Researcher: Our nanobody covers a patch of helices and adjoining loops toward the C-terminal end of a bacterial Rap1a immunity protein domain-containing protein.

The target sequence is: MQRLPISLAAVLFSLPASAFDTSTQMTGAGFSSACTRANESWIGFCNGYIQAAVDSVQKSDGICIPSGTTRTELVTLVEKAITGSDQLKALNANEAVHLVMRQSYPCP

The starting binder is: EVQLLESGGGLVQPGGSLRLSCAASGFDSIILAMSWVRQAPGKGPEWVSGINIKSGRTYYADSVKGRFTISRDNSKNTLYLQMNSLRAEDTAVYYCAKTLLTSTGVIIDYRGQGTLVTVSS

Here is the predicted structure of the unmutated complex.
Amino acid sequence: MQRLPISLAAVLFSLPASAFDTSTQMTGAGFSSACTRANESWIGFCNGYIQAAVDSVQKSDGICIPSGTTRTELVTLVEKAITGSDQLKALNANEAVHLVMRQSYPCP
Amino acid sequence: EVQLLESGGGLVQPGGSLRLSCAASGFDSIILAMSWVRQAPGKGPEWVSGINIKSGRTYYADSVKGRFTISRDNSKNTLYLQMNSLRAEDTAVYYCAKTLLTSTGVIIDYRGQGTLVTVSS
Repeated sequence: MQRLPISLAAVLFSLPASAFDTSTQMTGAGFSSACTRANESWIGFCNGYIQAAVDSVQKSDGICIPSGTTRTELVTLVEKAITGSDQLKALNANEAVHLVMRQSYPCP
Repeated sequence: EVQLLESGGGLVQPGGSLRLSCAASGFDSIILAMSWVRQAPGKGPEWVSGINIKSGRTYYADSVKGRFTISRDNSKNTLYLQMNSLRAEDTAVYYCAKTLLTSTGVIIDYRGQGTLVTVSS
């Protein structure tokens, strides 16, 4: 049983500009923009990005993705969650993706 | 169009009970967590309770633990807060919120318009 304090209800964002402009880092908004495009090049980017995020999961991240979960399922989950959240859009894209994965697939 | 609609508020005596409801609509199919947040007159918002949608894990602020119970309909579209043993300090506007439940706190993505609970003799 956990208690969650409200003192962190607002996150102030001084994040760098969206990826592929003036910064090498991508925001959740940049990820969402790229992953909602229908072009095959962007579909490939989105799949590759999610695969890299999965591959970088460490034991301490608290992310336990069940065996048999497809990449398509992960992409859909993460894309819709980030697109639906101004808070996640403002984060670093990798952090936003891992946060969604942790919330959706917490370790027992 | 995103909507969170709270109901079930009202006037109740100390020691009484109320059940709040929240109808959620217009979201994409992916909601990670939902919470109840309250705001008493002249005070800042206070997180009350939350539920992780996928795991079903529930969380409570110390001030309400043992008295309040958060739950969700199996249909996934309705969130509830059962409030028992109500006290005067529970008087507040109660908001249903789409949230992220993190180890360091609660992030609010969107909240409804709220429902007033008044606990008074």

Modeller: The structures and binding changes here all come from computation, with nothing measured at the bench. Numbering runs sequentially along each chain and follows no antibody scheme.

Researcher: In the binder's CDR1, I30 rests against target L77 and K80. In CDR2, K54 lies against target S104 and Y105, while R57 grazes P106, C107 and P108. What happens to binding in the I30L+K54G+R57K variant?

Modeller: It likely goes down, and no reliable bound arrangement emerges. Glycine removes a contacting side chain and may loosen CDR2, but the three edits can't be separated. The starting binder remains the working design.

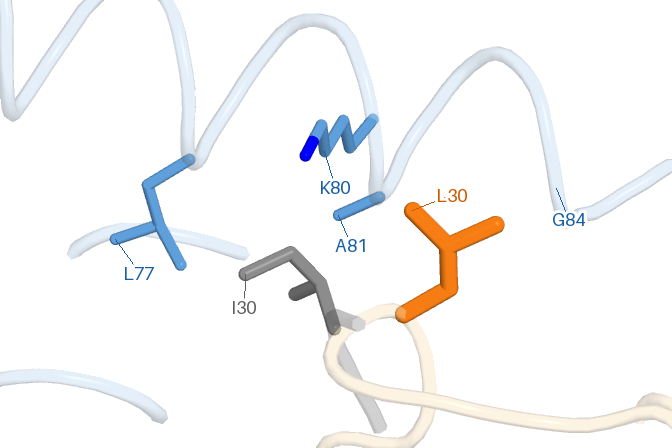
I30L near target L77, K80, A81 and G84, with the old side chain gray, the new one orange and target residues blue. In every panel, a dashed line is a polar contact in that particular model; the text goes by what most predictions agree on, which may be fewer bonds.

Researcher: Binder S55, in CDR2, only brushes target P106. Suppose S55A goes in: what happens to binding?

Modeller: Predicted binding increases. Alanine settles against P106, plausibly because a small nonpolar side chain suits the proline ring better than a hydroxyl does. S55A joins the working design.

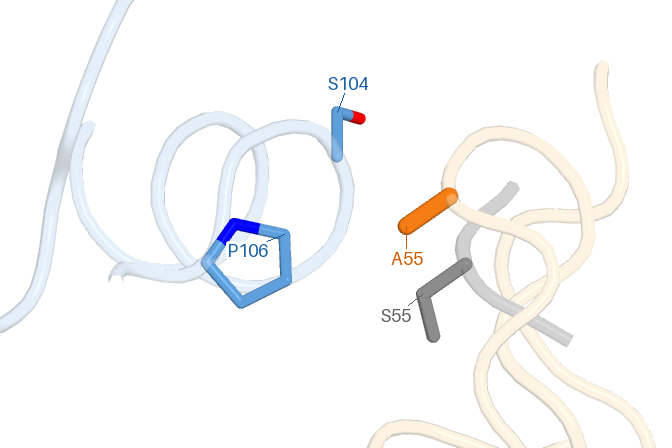
S55A beside target S104 and P106.

Researcher: S29 in CDR1 skims target K80 and G84. How does S29A look for binding?

Modeller: Unremarkable, with predicted binding unchanged. Alanine makes the same glancing contacts, so this position seems too peripheral for the swap to matter. S29 stays.

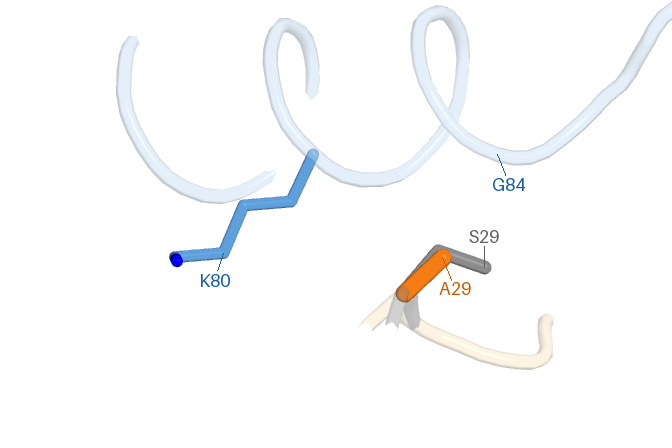
S29A near target K80 and G84, with the old binder overlaid on the new pose.

Researcher: Binder L100, in CDR3, sits against target L88. What happens to binding in the L100D variant?

Modeller: It likely drops sharply, and the candidate has no dependable placement on the target. A charge next to a leucine would presumably shed water without gaining a polar partner. L100 stays.

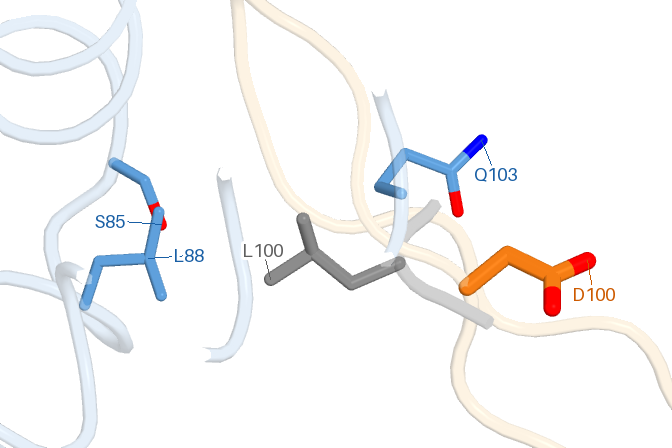
L100D with target S85, L88 and Q103.

Researcher: In the working design, binder R57 leans on target P106 and hydrogen-bonds to the backbone of target C107. What if R57Y is introduced?

Modeller: Binding is expected to stay put. Tyrosine keeps the P106 contact but loses the hydrogen bond, suggesting that bond is dispensable. The edit isn't carried forward.

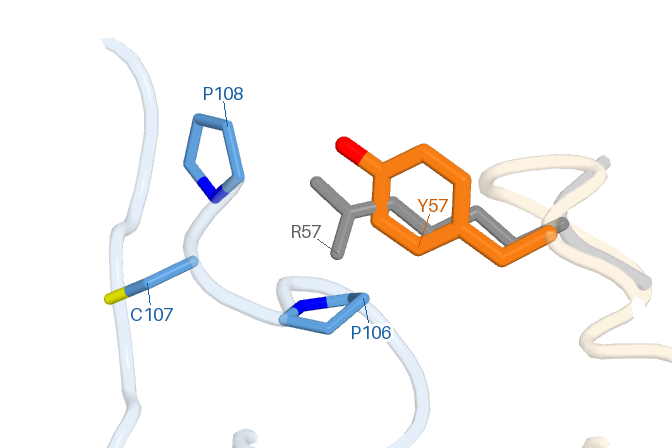
R57Y beside target P106, C107 and P108.

Researcher: How does R57L look, replacing that same arginine at target P106 and C107?

Modeller: Neutral, with modelled binding about the same. Leucine also meets P106 without the bond. All three side chains offer the proline a hydrocarbon surface, which may be enough. R57 stays.

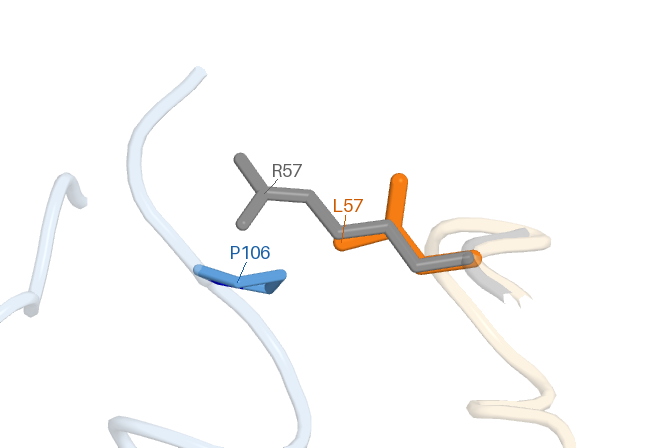
R57L at target P106, with the old binder overlaid on the new pose.

Researcher: Binder I30 contacts target L77 and K80. What happens to binding in the I30F variant?

Modeller: It likely stays put. Phenylalanine keeps both contacts and reaches target A81, so there seems to be room for a ring but no reward for it. The working design keeps I30.

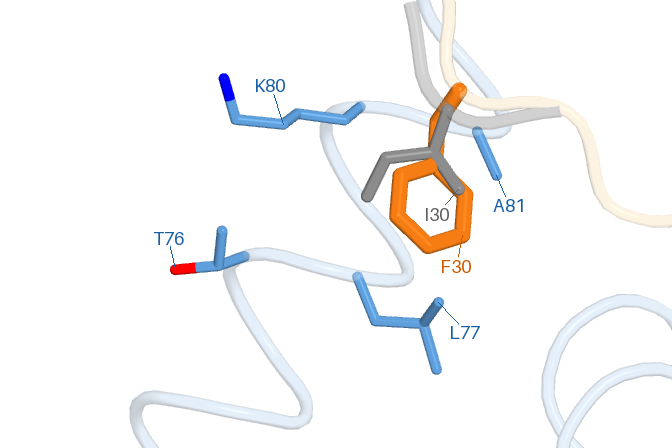
I30F against target T76, L77, K80 and A81.

Researcher: L32 in CDR1 nestles among target A81, V100 and Q103. If L32E goes in, what happens?

Modeller: Predicted binding decreases steeply, leaving no trustworthy picture of the complex. Alanine and valine make this spot largely nonpolar, probably a poor place to bury a carboxylate. L32 stays.

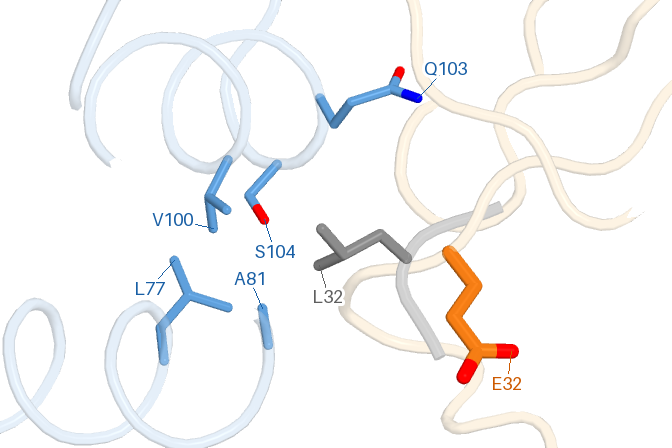
L32E among target L77, A81, V100, Q103 and S104.

Researcher: L101 in CDR3 lies against target Q103 and hydrogen-bonds to it through its own backbone. How does L101T look?

Modeller: Unremarkable, with little predicted change. Threonine retains the bond but loses the packing. Nearby, binder L100 gains contact with target Q87, while binder T102 loses target L99. These shifts may offset each other, and the edit is left out.

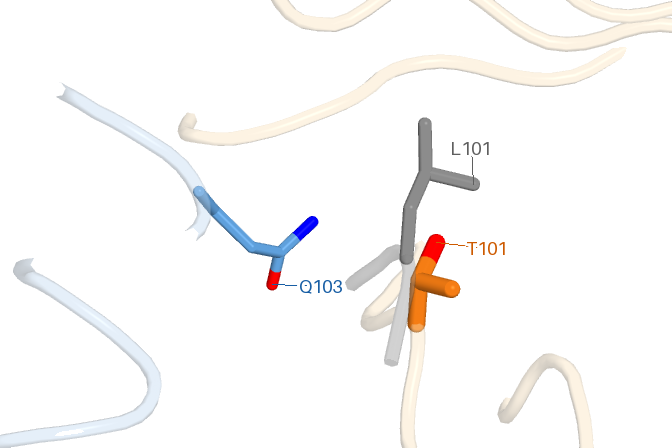
L101T beside target Q103.

Researcher: What happens to binding with L101F, which puts a ring in place of that leucine on target Q103?

Modeller: It likely holds steady. Again the backbone bond survives and the packing goes, suggesting that the packing contributes little. L101 stays.

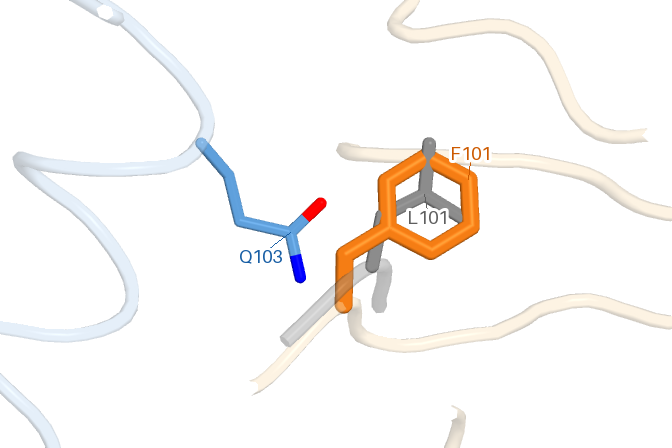
L101F beside target Q103.

Researcher: And if L101Y replaces the same leucine at target Q103?

Modeller: Computed binding stays put, so this isn't kept either. Tyrosine also holds only the backbone bond. The position appears to work through its main chain, which would explain why such different side chains are tolerated.

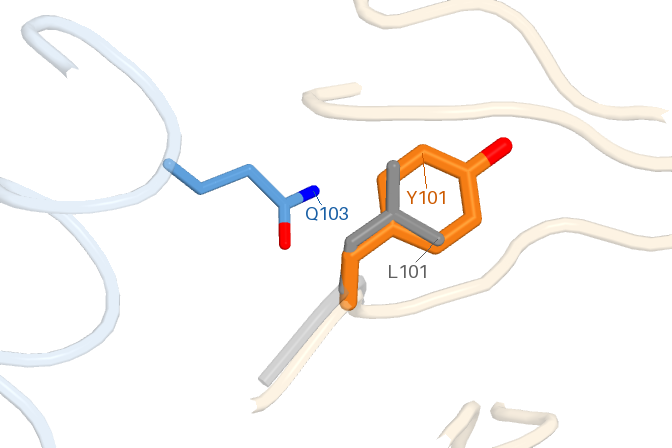
L101Y beside target Q103.

Researcher: Binder I30 touches target L77 and K80, N52 in CDR2 hydrogen-bonds to target Q103, and I108 in CDR3 just reaches target Q87. How does I30L+N52G+I108V look?

Modeller: Poor; predicted binding deteriorates greatly, with no credible bound structure. Losing the whole side chain at binder position 52 could leave a gap or slacken the loop. However, I30L also appears in the first candidate, and none of these edits is isolated. All are dropped.

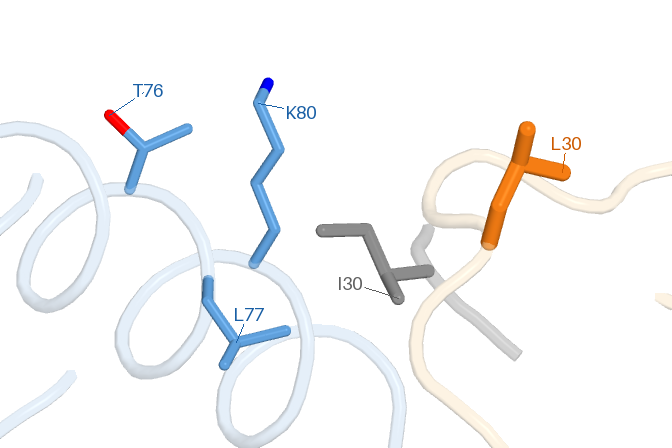
I30L near target T76, L77 and K80, with the variant overlaid on the earlier design's pose.

Researcher: Binder L32 meets target A81, V100 and Q103, binder A55 rests on target P106, and binder I108 grazes target Q87. What happens in the L32Q+A55T+I108T variant?

Modeller: Binding likely falls a long way, and the binder's placement becomes uncertain. Each edit makes a nonpolar side chain polar. Trouble from L32Q would echo L32E, but either threonine could contribute. The working design is unchanged.

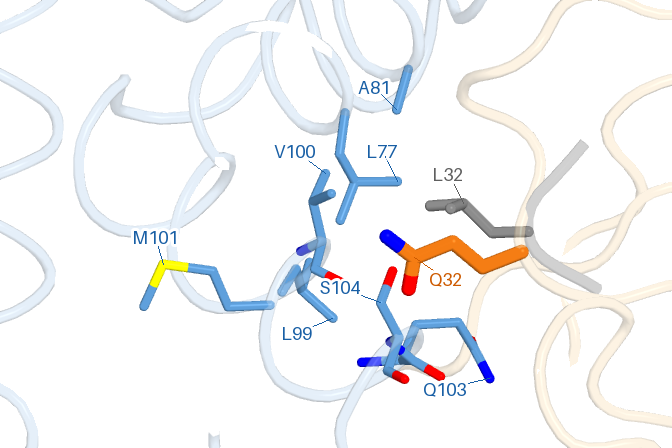
L32Q near target A81, V100, Q103 and their neighbours, with the variant overlaid on the earlier design's pose.

Researcher: D109 in CDR3 hydrogen-bonds to target S85 and presses against both S85 and Q87. Suppose D109L is introduced?

Modeller: Expected binding decreases drastically, and the new contacts can't be read reliably. Leucine's side chain cannot accept a hydrogen bond, so it probably suits this polar stretch badly. D109 stays.

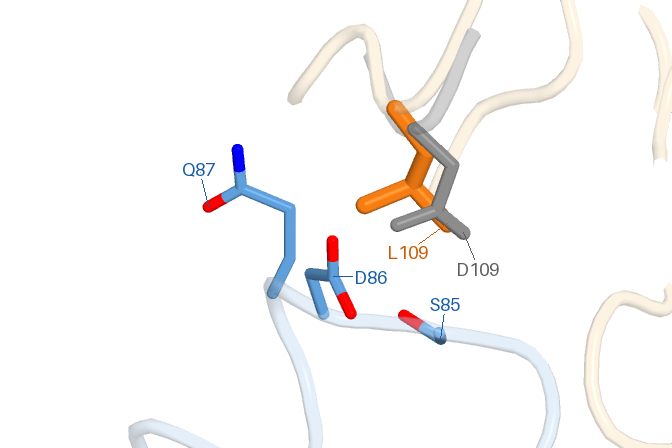
D109L near target S85, D86 and Q87, with the variant overlaid on the earlier design's pose.

Researcher: I107, also in CDR3, lies against target Q87. How does I107L look?

Modeller: Promising: predicted binding improves. Leucine keeps that contact, while the backbone of binder I108 now hydrogen-bonds to Q87, and binder D109 bonds to Q87's backbone. Moving the side chain's branch away from the main chain may let the loop settle closer. I107L joins S55A in the working design.

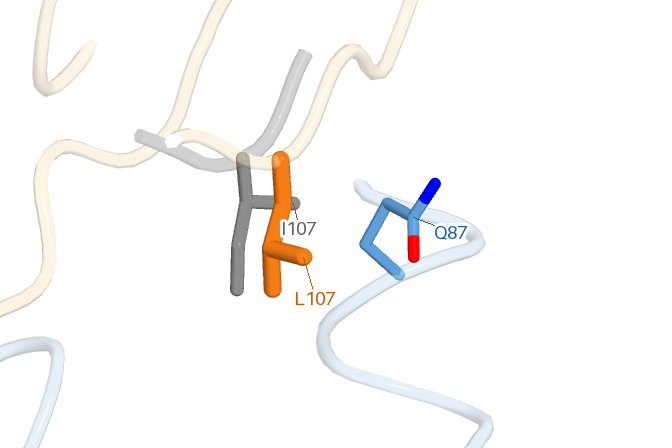
I107L against target Q87.

Researcher: Binder I30 still sits on target L77 and K80. What happens to binding in the I30V variant?

Modeller: It likely stays level. Valine keeps both contacts and adds target A81, as phenylalanine does, so size seems to matter little here. This candidate isn't adopted.

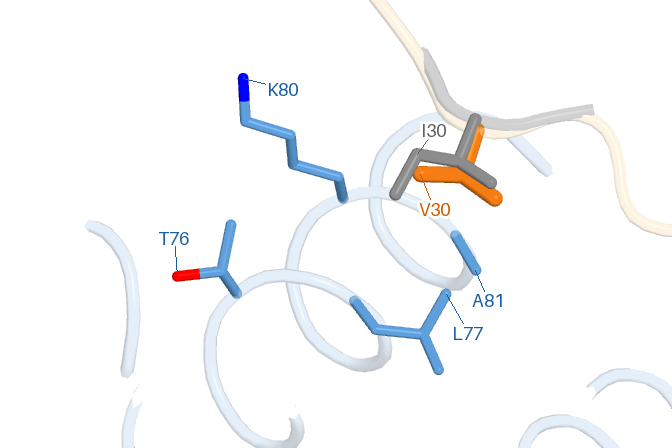
I30V against target T76, L77, K80 and A81.

Researcher: Binder I30 has those same L77 and K80 contacts, binder N52 hydrogen-bonds to the backbone of target Q103, and binder L101 bonds to Q103 through its own backbone. What if I30V+N52L+L101I goes in?

Modeller: Predicted binding increases, and all three edits are kept. V30 touches target K80 and A81 but no longer L77, and I101 preserves the backbone bond. L52 trades its predecessor's hydrogen bond for packing against target Q103 and P106. That added nonpolar surface is a plausible cause, since I30V alone is neutral, but neither N52L nor L101I appears singly, so the credit belongs to the combination.

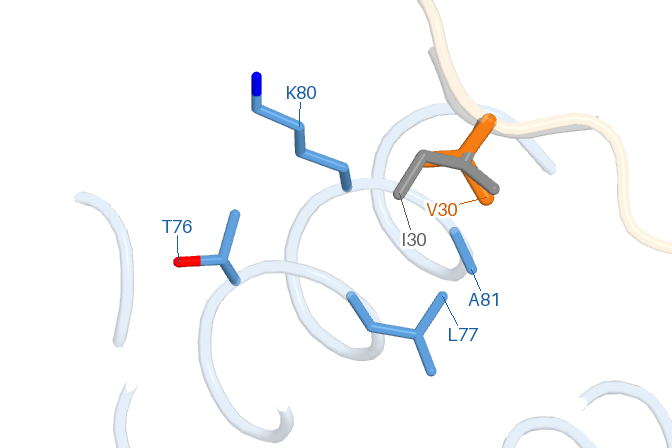
I30V in the combined candidate, with target T76, L77, K80 and A81.

Researcher: Which design comes out best overall?

Modeller: The one carrying I30V+N52L+S55A+L101I+I107L. It is predicted to bind far better than the start, with a confidently modelled interface.

Its sequence is: EVQLLESGGGLVQPGGSLRLSCAASGFDSVILAMSWVRQAPGKGPEWVSGILIKAGRTYYADSVKGRFTISRDNSKNTLYLQMNSLRAEDTAVYYCAKTLITSTGVLIDYRGQGTLVTVSS

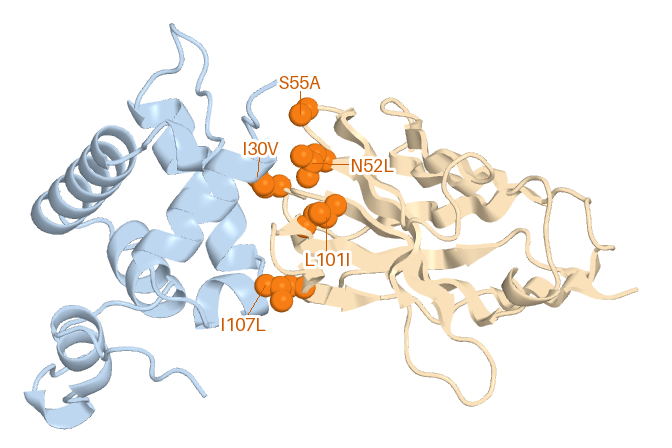
The final complex, with the target pale blue, the binder pale orange and side chains that differ from the start as orange spheres.

Researcher: So what does this target want from a binder?

Modeller: The predictions favor nonpolar side chains on its helices, with binder L32 against target A81 and V100, and binder L100 against target L88 and L99. Around target P106, they favor alanine at binder position 55 and, at least in combination, leucine at 52. The polar stretch at target S85 and Q87 calls for hydrogen bonds, supplied by binder D109 and the I108 backbone, apparently helped by leucine at 107. Binder K54 on target S104 and Y105, and binder K98 bonded to the target G84 backbone, also persist, though neither is probed alone.

Binder positions 30, 57 and 101 accept several side chains, with no predicted gain from aromatic rings. The things to avoid are a negative charge at binder 32 or 100 and a nonpolar replacement such as leucine for D109. Glycine at binder 52 or 54 and glutamine at 32 also look risky, though that evidence comes only from combined edits.